Side-chain replacements in a nanobody designed against HlyD

The target was the bacterial secretion protein HlyD.

Target sequence: MNYKTLTLTLLLGLATHTNLQAEEMMHHEGHDMSQTGEMSEQAAMVMTKGVITRLDEGSGKVGIKHEAIENLKMPAMTMVFRVADPALLQDLKVGDAVRFHAENPAGKLTVTAIQPQ

Starting nanobody, numbered sequentially rather than by an antibody scheme: EVQLLESGGGEVQPGGSLRLSCAASGFTLSASNMSWYRQAPGKQREWVSVINKAGETGYAESVKGRFTISRDNAKNTLYLQMSSLRAEDTAVYYCAKQWDESSPGFDDYWGQGTLVTVKP

Folding the sequences together gives this model.
């Protein structure tokens, strides 16, 4: 019984020392930072570079000449997207270099995040 | 005035192939971004593939390497070549003309669909 308890403690100890950092570190394996950030959530959201070719804030549509969109396996092209929230377009203009994230919820190509480069 | 008519659906066994066609009228197909979508029973319609005005193509991950979009501009017709078909590919497949600046509003145009059934 002690060996099983010792094994469980060893697992908890390993998990705890990886978990001390490790609850924080198992999320993301930070360098010297012991703080568990959701910093890698930004890294998990694939951002794509592009240039705005069209804007219609009122209808929630944006045209982008974009580089390949890795999370959709879409090659570089110029496409019109719907936006998740028309407010995302408020400070953008045609010709702006941008970074954006696109998804395909319910079969509708949609920009969910977009910001000036 | 814009009309899209899909054809070529049917029943097929797993691993089989089908070629879908979409005859377009009321516009020049090569002047538009064209897409295929599908809707399985009880699910929302999902994007499958796109070919843009420049002829560049894109595919949903679930069909990449198995489906090929193409067009014949002389026939004003869009195609979807499907191979290595699986049960999860069973759906009504729709041809779509994506919105562009020559269209009023922001509506995409859709065909009536063609049913593809991959038998288990």
């Amino acid at each position: 019984m002690n060996y099983k308890t010792l094994t469980l403690t060893l697992l908890l100890g390993l998990a705890t020392h990886t978990n001390l950092q490790a609850e924080e570190m198992m999320h993301h394996e930070g360098h010297d930072m012991s703080q568990t950030g959701e910093m890698s959530e930004q890294a998990a959201m694939v951002m794509t570079k592009g240039v705005i070719t069209r804007l219609d804030e009122g209808s929630g549509k944006v045209g982008i000449k974009h580089e390949a969109i890795e999370n959709l396996k879409m090659p570089a092209m110029t496409m019109v997207f719907r936006v998740a929230d028309p407010a995302l377009l408020q400070d953008l203009k045609v010709g702006d270099a941008v970074r954006f994230h696109a998804e395909n919820p319910a079969g509708k190509l949609t920009v969910t995040a977009i910001q000036p480069q | 005035e814009v009309q899209l008519l899909e054809s070529g659906g049917g029943e097929v066994q797993p691993g089989g192939s089908l070629r879908l066609s979409c005859a377009a009228s009321g516009f020049t197909l090569s002047a538009s971004n064209m897409s295929w979508y599908r809707q399985a029973p009880g699910k929302q319609r999902e994007w499958v593939s796109v070919i843009n005005k420049a002829g560049e193509t894109g595919y949903a991950e679930s069909v990449k390497g198995r489906f090929t979009i193409s067009r014949d501009n002389a026939k004003n017709t869009l195609y979807l070549q499907m191979s290595s078909l699986r049960a999860e590919d069973t759906a009504v497949y729709y041809c779509a003309k994506q919105w562009d600046e020559s269209s009023p509003g922001f509506d995409d145009y859709w065909g009536q669909g063609t049913l593809v059934t991959v038998k288990p």

All structures and binding outcomes described here were computed predictions, and none was measured experimentally.

In the first mutant the binder was modified through V50R and T57Q, both in CDR2, and its predicted affinity fell. V50 had rested against target M77, while T57 only grazed target P75. The mutant could not be placed reliably on the target, possibly because a long, charged arginine suited the nonpolar methionine poorly. The starting design remained the parent sequence.

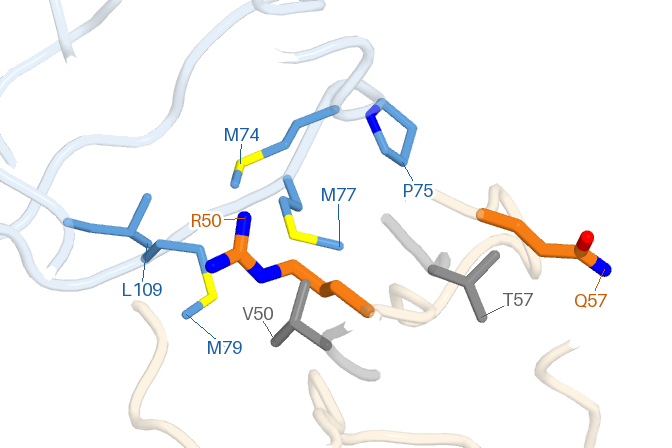
V50R and T57Q with target M74, P75, M77, M79 and L109, showing old side chains in gray, new ones in orange and target residues in blue. These views use one predicted model apiece and draw its polar contacts as dashes; the discussion ignores those that don't recur across predictions.

G58A in CDR2, with Q98M and W99F in CDR3, was about neutral for predicted binding. The added methyl group of A58 packed against target P75. However, M98 did not maintain the glutamine's contact with target M79, and the smaller ring of F99 kept target V80 but lost R54. Gains and losses may have offset one another, and the parent sequence was retained.

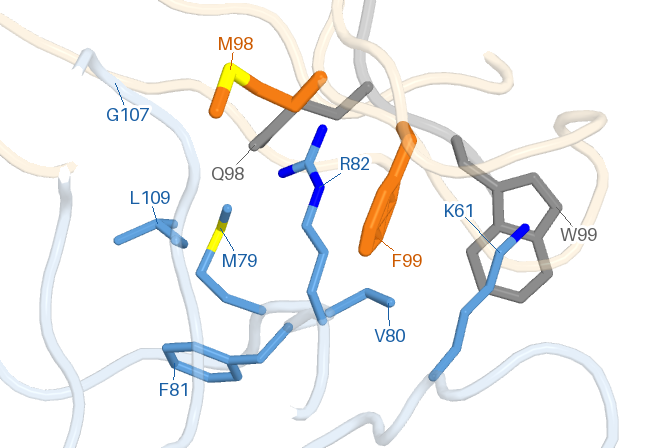
W99F and Q98M with target residues including K61, M79 and V80.

Within the binder, N52T, T57N and E101R decreased predicted affinity. In CDR2, N52 had packed against target M77 and T57 had brushed P75, while E101 in CDR3 lightly touched target R54. No dependable binding geometry emerged. Placing one arginine near another may have been repulsive, although that replacement was not tested alone.

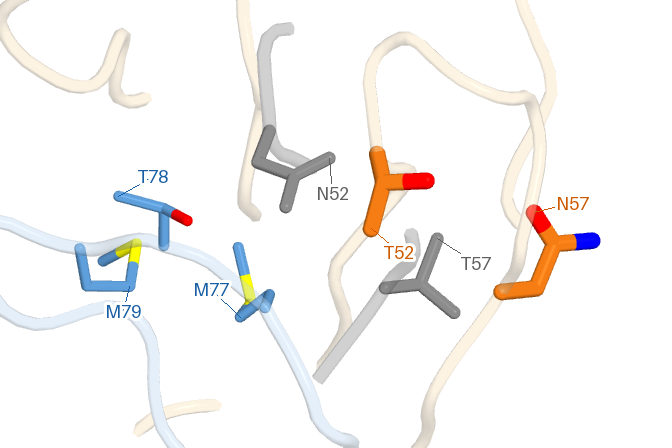
N52T and T57N with target M77, T78 and M79.

N33M in CDR1, together with Q98H and W99D in CDR3, weakened modelled binding. N33 had skimmed target T78 and M79, Q98 had lain against M79, and W99 had covered target R54 and V80. The mutant's position was uncertain, but exchanging a broad indole ring for a small carboxylate plausibly removed useful nonpolar packing.

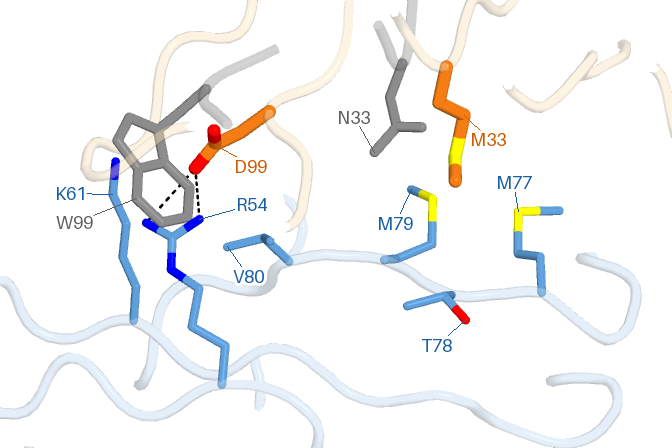
W99D and N33M with target R54, K61 and M77 through V80.

The prediction for N33R, E56A and G58A was that binding would probably be compromised. These CDR1 and CDR2 positions had made only marginal contacts, N33 with target T78 and M79, E56 with A76, and G58 with P75. The mutant adopted no well-defined pose. Because G58A had appeared in a neutral mutant, suspicion fell more on the other replacements, which both made the binder more positive.

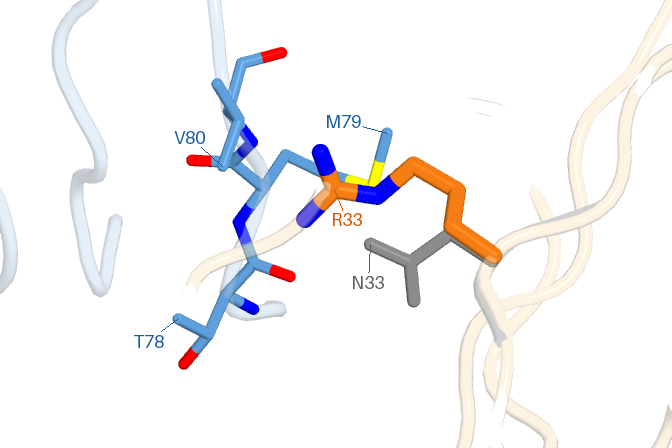
N33R, overlaid on the parent pose, with target T78, M79 and V80.

Adding G58W, E101D and F106H was expected to make binding weaker. F106 in CDR3 had packed against target D56 and K61, whereas binder G58 and E101 scarcely reached target P75 and R54, respectively. No reliable complex was obtained. Either the bulk of tryptophan at a former glycine or the smaller, more polar ring of H106 could have contributed.

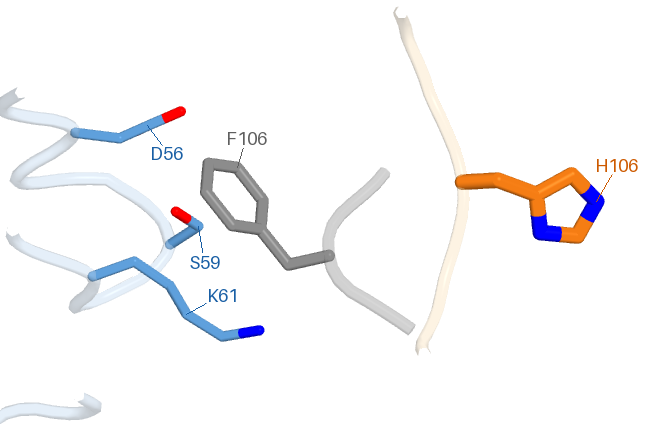
F106H, overlaid on the parent pose, with target D56, S59 and K61.

When the binder was modified through V50Y and F106A, its computed affinity fell, and its placement became uncertain. Tyrosine may have been too large for the space that V50 occupied beside target M77. Alanine, conversely, lacked the ring that F106 had laid against target D56 and K61. The two effects could not be separated.

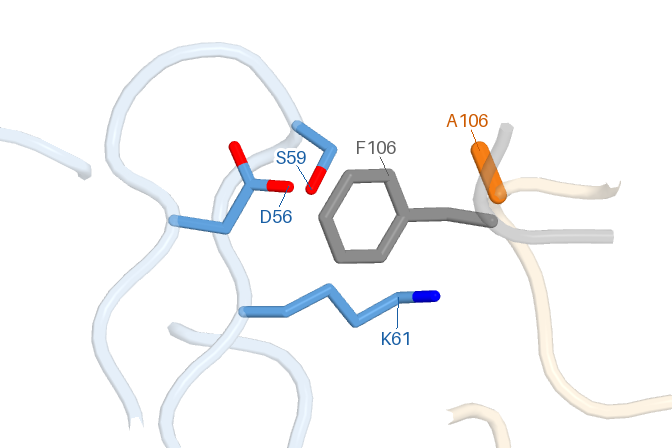
F106A with target D56, S59 and K61.

G58R in CDR2 with D108S in CDR3 was unfavorable for predicted binding. G58 had only brushed target P75, D108 had no persistent partner on the target, and the mutant gave no trustworthy pose. The contacts therefore explained little, although binder position 58 may have had room for alanine but not for arginine or tryptophan.

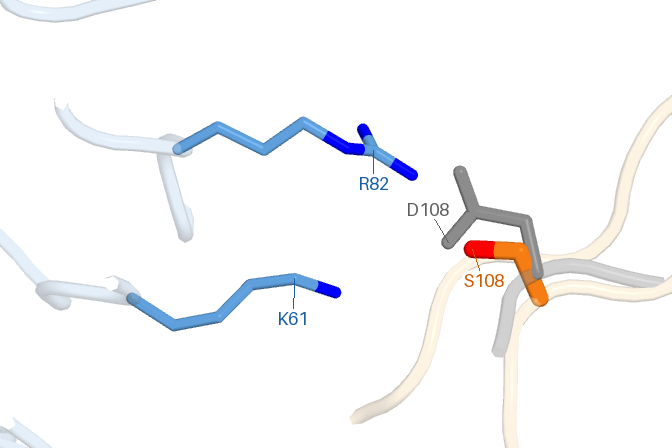
D108S, overlaid on the parent pose, with target K61 and R82.

The N52R and F106M replacements decreased the binder's modelled affinity, and its new contacts could not be assigned. Arginine introduced length and charge where the compact N52 had met target M77. Methionine kept binder position 106 nonpolar, but a flexible chain may have been a poor substitute for a flat ring against target D56 and K61.

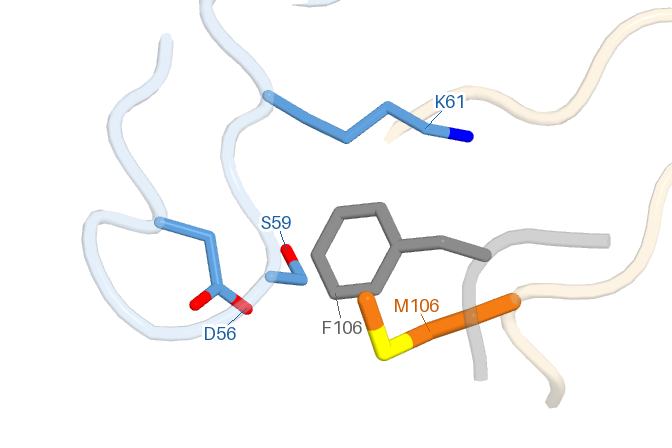
F106M, overlaid on the parent pose, with target D56, S59 and K61.

At the same binder positions, N52H and F106Q weakened predicted binding. Histidine put a ring in place of the small amide beside target M77, and glutamine put an amide in place of the ring beside target D56 and K61. No convincing pose resulted, consistent with a preference for the original residue at one or both sites.

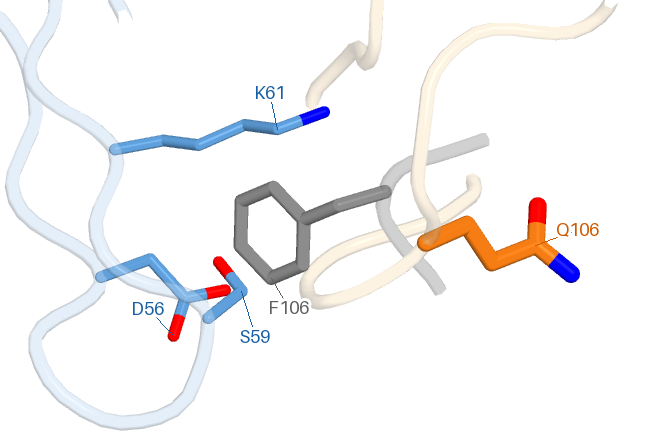
F106Q with target D56, S59 and K61.

With N33Y, N52M and E101H, one in each CDR, binding was predicted to be compromised. N33 and N52 had both faced the target stretch from M77 to M79, which larger side chains may have crowded. E101H also removed a negative charge near target R54. The mutant's orientation was too uncertain to confirm either explanation.

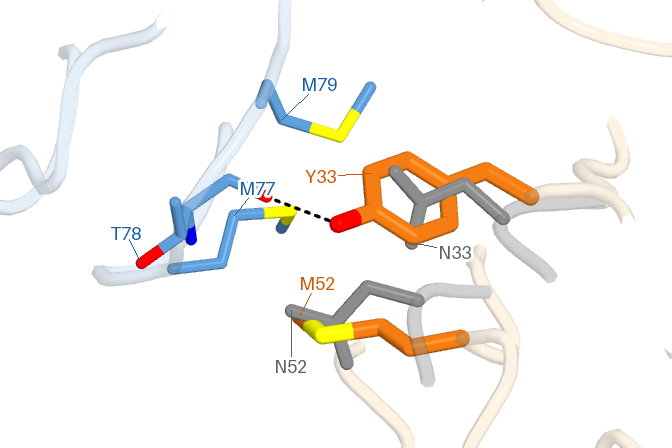
N33Y and N52M with target M77, T78 and M79.

Adding S32A in CDR1 and Q98M in CDR3 was expected to make binding tighter. Binder residue 32 made no lasting target contact in either form. M98 packed against target M79 as glutamine had, while binder framework residue Q44 lost its contact with target A106. Methionine may have been the better nonpolar partner for M79, but it had not held that contact alongside G58A and W99F, so the gain could not be assigned to it alone. Both replacements were carried into the new parent sequence.

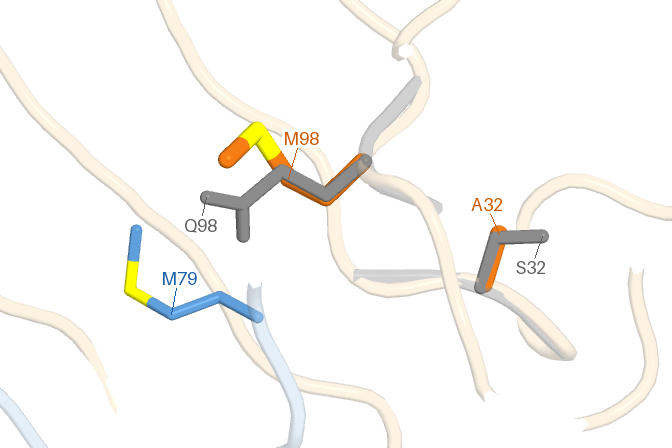
Q98M and S32A with target M79, the previous binder overlaid on the mutant's pose.

The binder was next modified through N33E and N52K, and its predicted affinity fell sharply. In the updated parent, N33 packed against target M77 and hydrogen-bonded to the backbone of T78, while N52 packed against target P75 and M77 and hydrogen-bonded to the backbone of A76. The mutant could not be positioned with confidence. Longer, charged side chains were probably ill suited to bonding with the backbone while lying against a nonpolar surface.

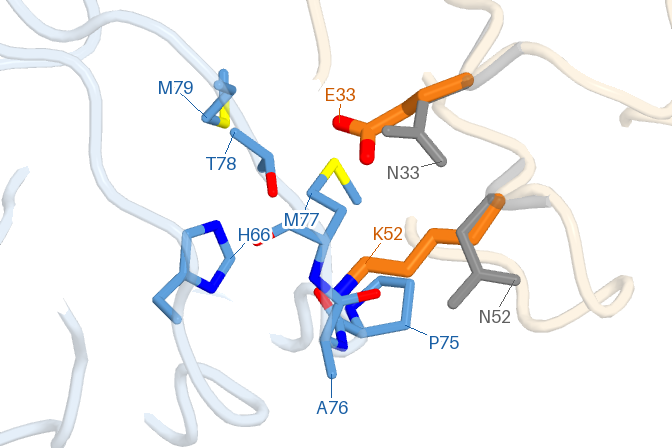
N52K and N33E, overlaid on the parent pose, with target H66 and P75 through M79.

The CDR3 combination of S103Q, G105W and D108N was strongly favorable for predicted binding. The replaced residues themselves did little at the interface: Q103 gained a glancing contact with target R54, W105 lost the one glycine had made, and residue 108 still had no steady partner. Nearby, however, binder P104 gained a backbone hydrogen bond to target R54, and binder F106 gained one to target K61 along with packing against G63. The replacements may thus have reshaped the loop so that their neighbors sat better, although no single one could be credited. All three entered the parent sequence.

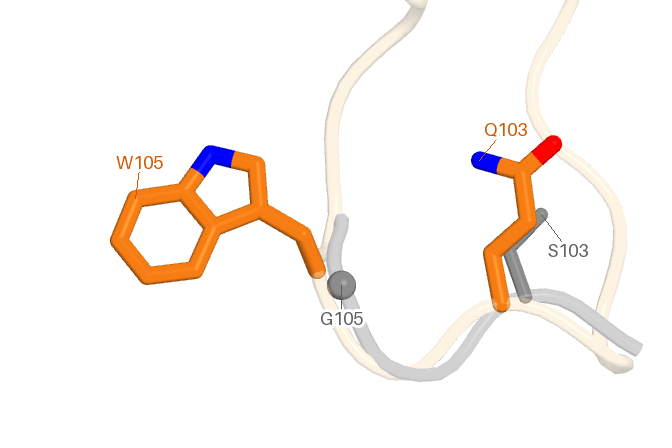
S103Q and G105W, with no target residue near enough to be drawn.

Within CDR3, F106Y and D107N greatly decreased predicted affinity. F106 had nestled among target R54, D56, K61, V62, G63 and V80. Y106 retained only R54, K61 and V80 and lost the backbone hydrogen bond, while binder residue 107 grazed target K61 in both forms. Elsewhere, binder W47 lost target L109 and binder W99 lost target T53. The added hydroxyl may not have fitted the snug site, although removing a negative charge near K61 could also have mattered.

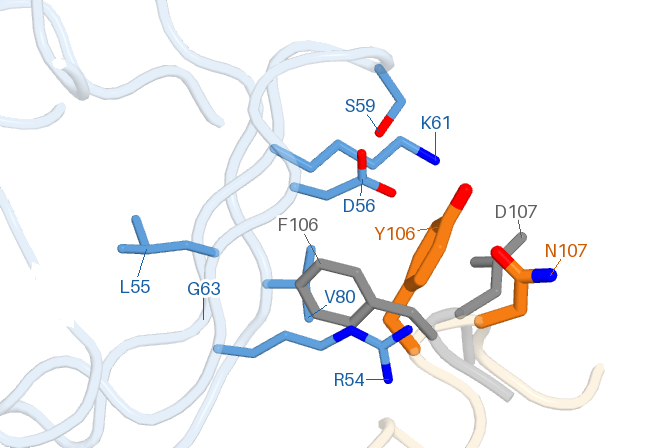
F106Y and D107N with target residues including R54, D56, K61, G63 and V80.

The CDR1 reversion A32S, with W99F and N108Q in CDR3, markedly weakened modelled binding. W99 had spanned target T53, R54, T78 and V80, but F99 reached only V80, and binder residue 32 still made no stable contact. Q108 formed a hydrogen bond to the backbone of target G107, yet the pose shifted. In the binder framework, E46 lost its packing against target G107, and W47 lost both its backbone hydrogen bond to G107 and its contact with L109. Since W99F had earlier been part of a neutral mutant, any cost of the smaller ring seemed to depend on context.

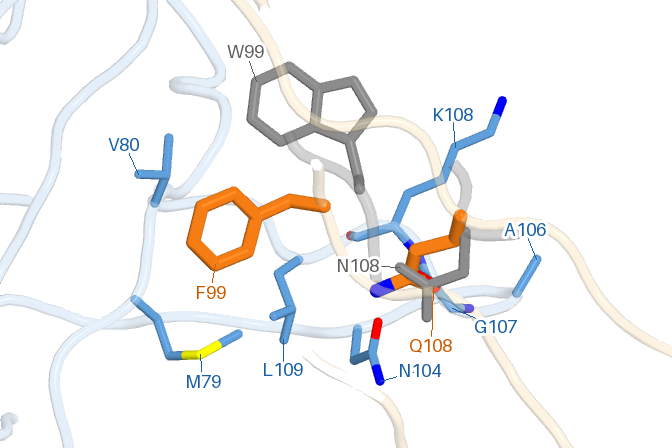
W99F and N108Q with target residues including V80, G107 and L109, the previous binder overlaid on the mutant's pose.

The prediction for W99V, F106W and D107G, all in CDR3, was that binding would be severely compromised. V99 only skimmed target R54, T78 and V80. W106 packed against target R54, L55, D56 and K61, losing V62, G63 and V80, and its backbone hydrogen bond moved from K61 to R54. G107 brushed target R54 instead of K61. Binder E101 exchanged its packing against target T53 for a salt bridge with K65 and a hydrogen bond to T78, and binder N52 lost target M77. The new polar contacts apparently did not compensate for the lost packing, and the parent sequence was kept.

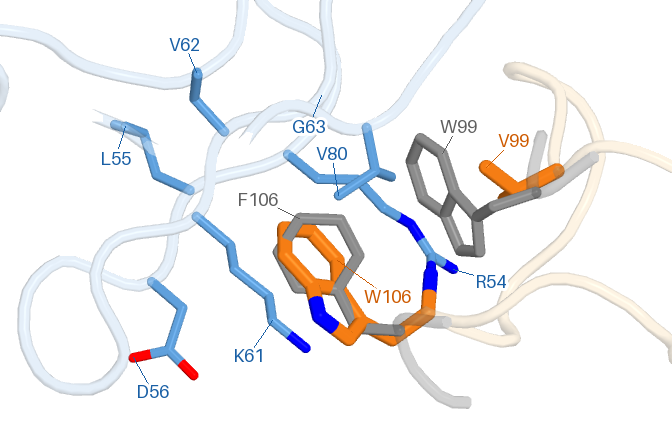
F106W and W99V with target R54 through D56, K61 through G63, and V80.

The best design carried S32A, Q98M, S103Q, G105W and D108N. It was predicted to bind far better than the starting nanobody, and its interface was modelled with moderate confidence.

Final sequence: EVQLLESGGGEVQPGGSLRLSCAASGFTLSAANMSWYRQAPGKQREWVSVINKAGETGYAESVKGRFTISRDNAKNTLYLQMSSLRAEDTAVYYCAKMWDESQPWFDNYWGQGTLVTVKP

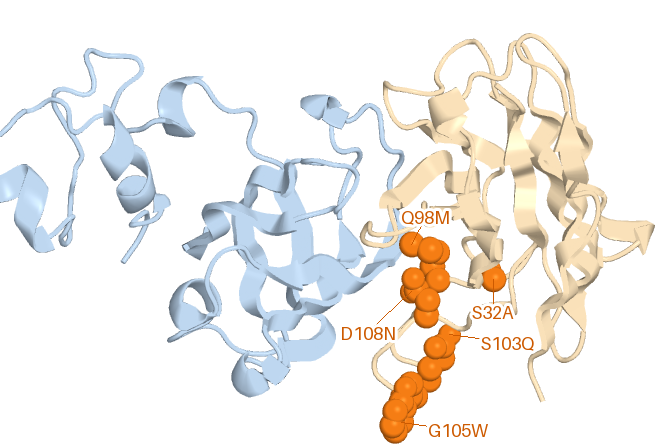
The final complex, with the target in pale blue, the binder in pale orange and side chains that differ from the start as orange spheres.

Overall, the predictions favored a binder that covered the target's methionine-rich stretch from M74 to V80 with nonpolar or compact, neutral side chains. Binder V50 lay against target P75 and M77, and binder M98 against M79. Binder N33 and N52 set small amides against target M77, with N52 also bonding to the backbone of A76. In the framework, W47 supplied an aromatic surface for target M74 and L109 and a backbone hydrogen bond to G107, although it was never varied. Binder K64 remained near the like-charged target K73, an untested possible liability.

On the target strands around R54 and K61, the predictions favored a broad tryptophan at binder position 99 and an unsubstituted phenylalanine ring at 106, presented by a CDR3 loop whose backbone could hydrogen-bond to both target residues. The large gain that accompanied Q103, W105 and N108 suggested that loop residues with little direct contact also mattered. Because replacements always came in groups, the features to avoid were inferred rather than isolated. They were charged or bulky residues at binder positions 33, 50, 52 and 58, small residues at 99, every tested substitute for F106, and new polar contacts gained at the expense of existing packing.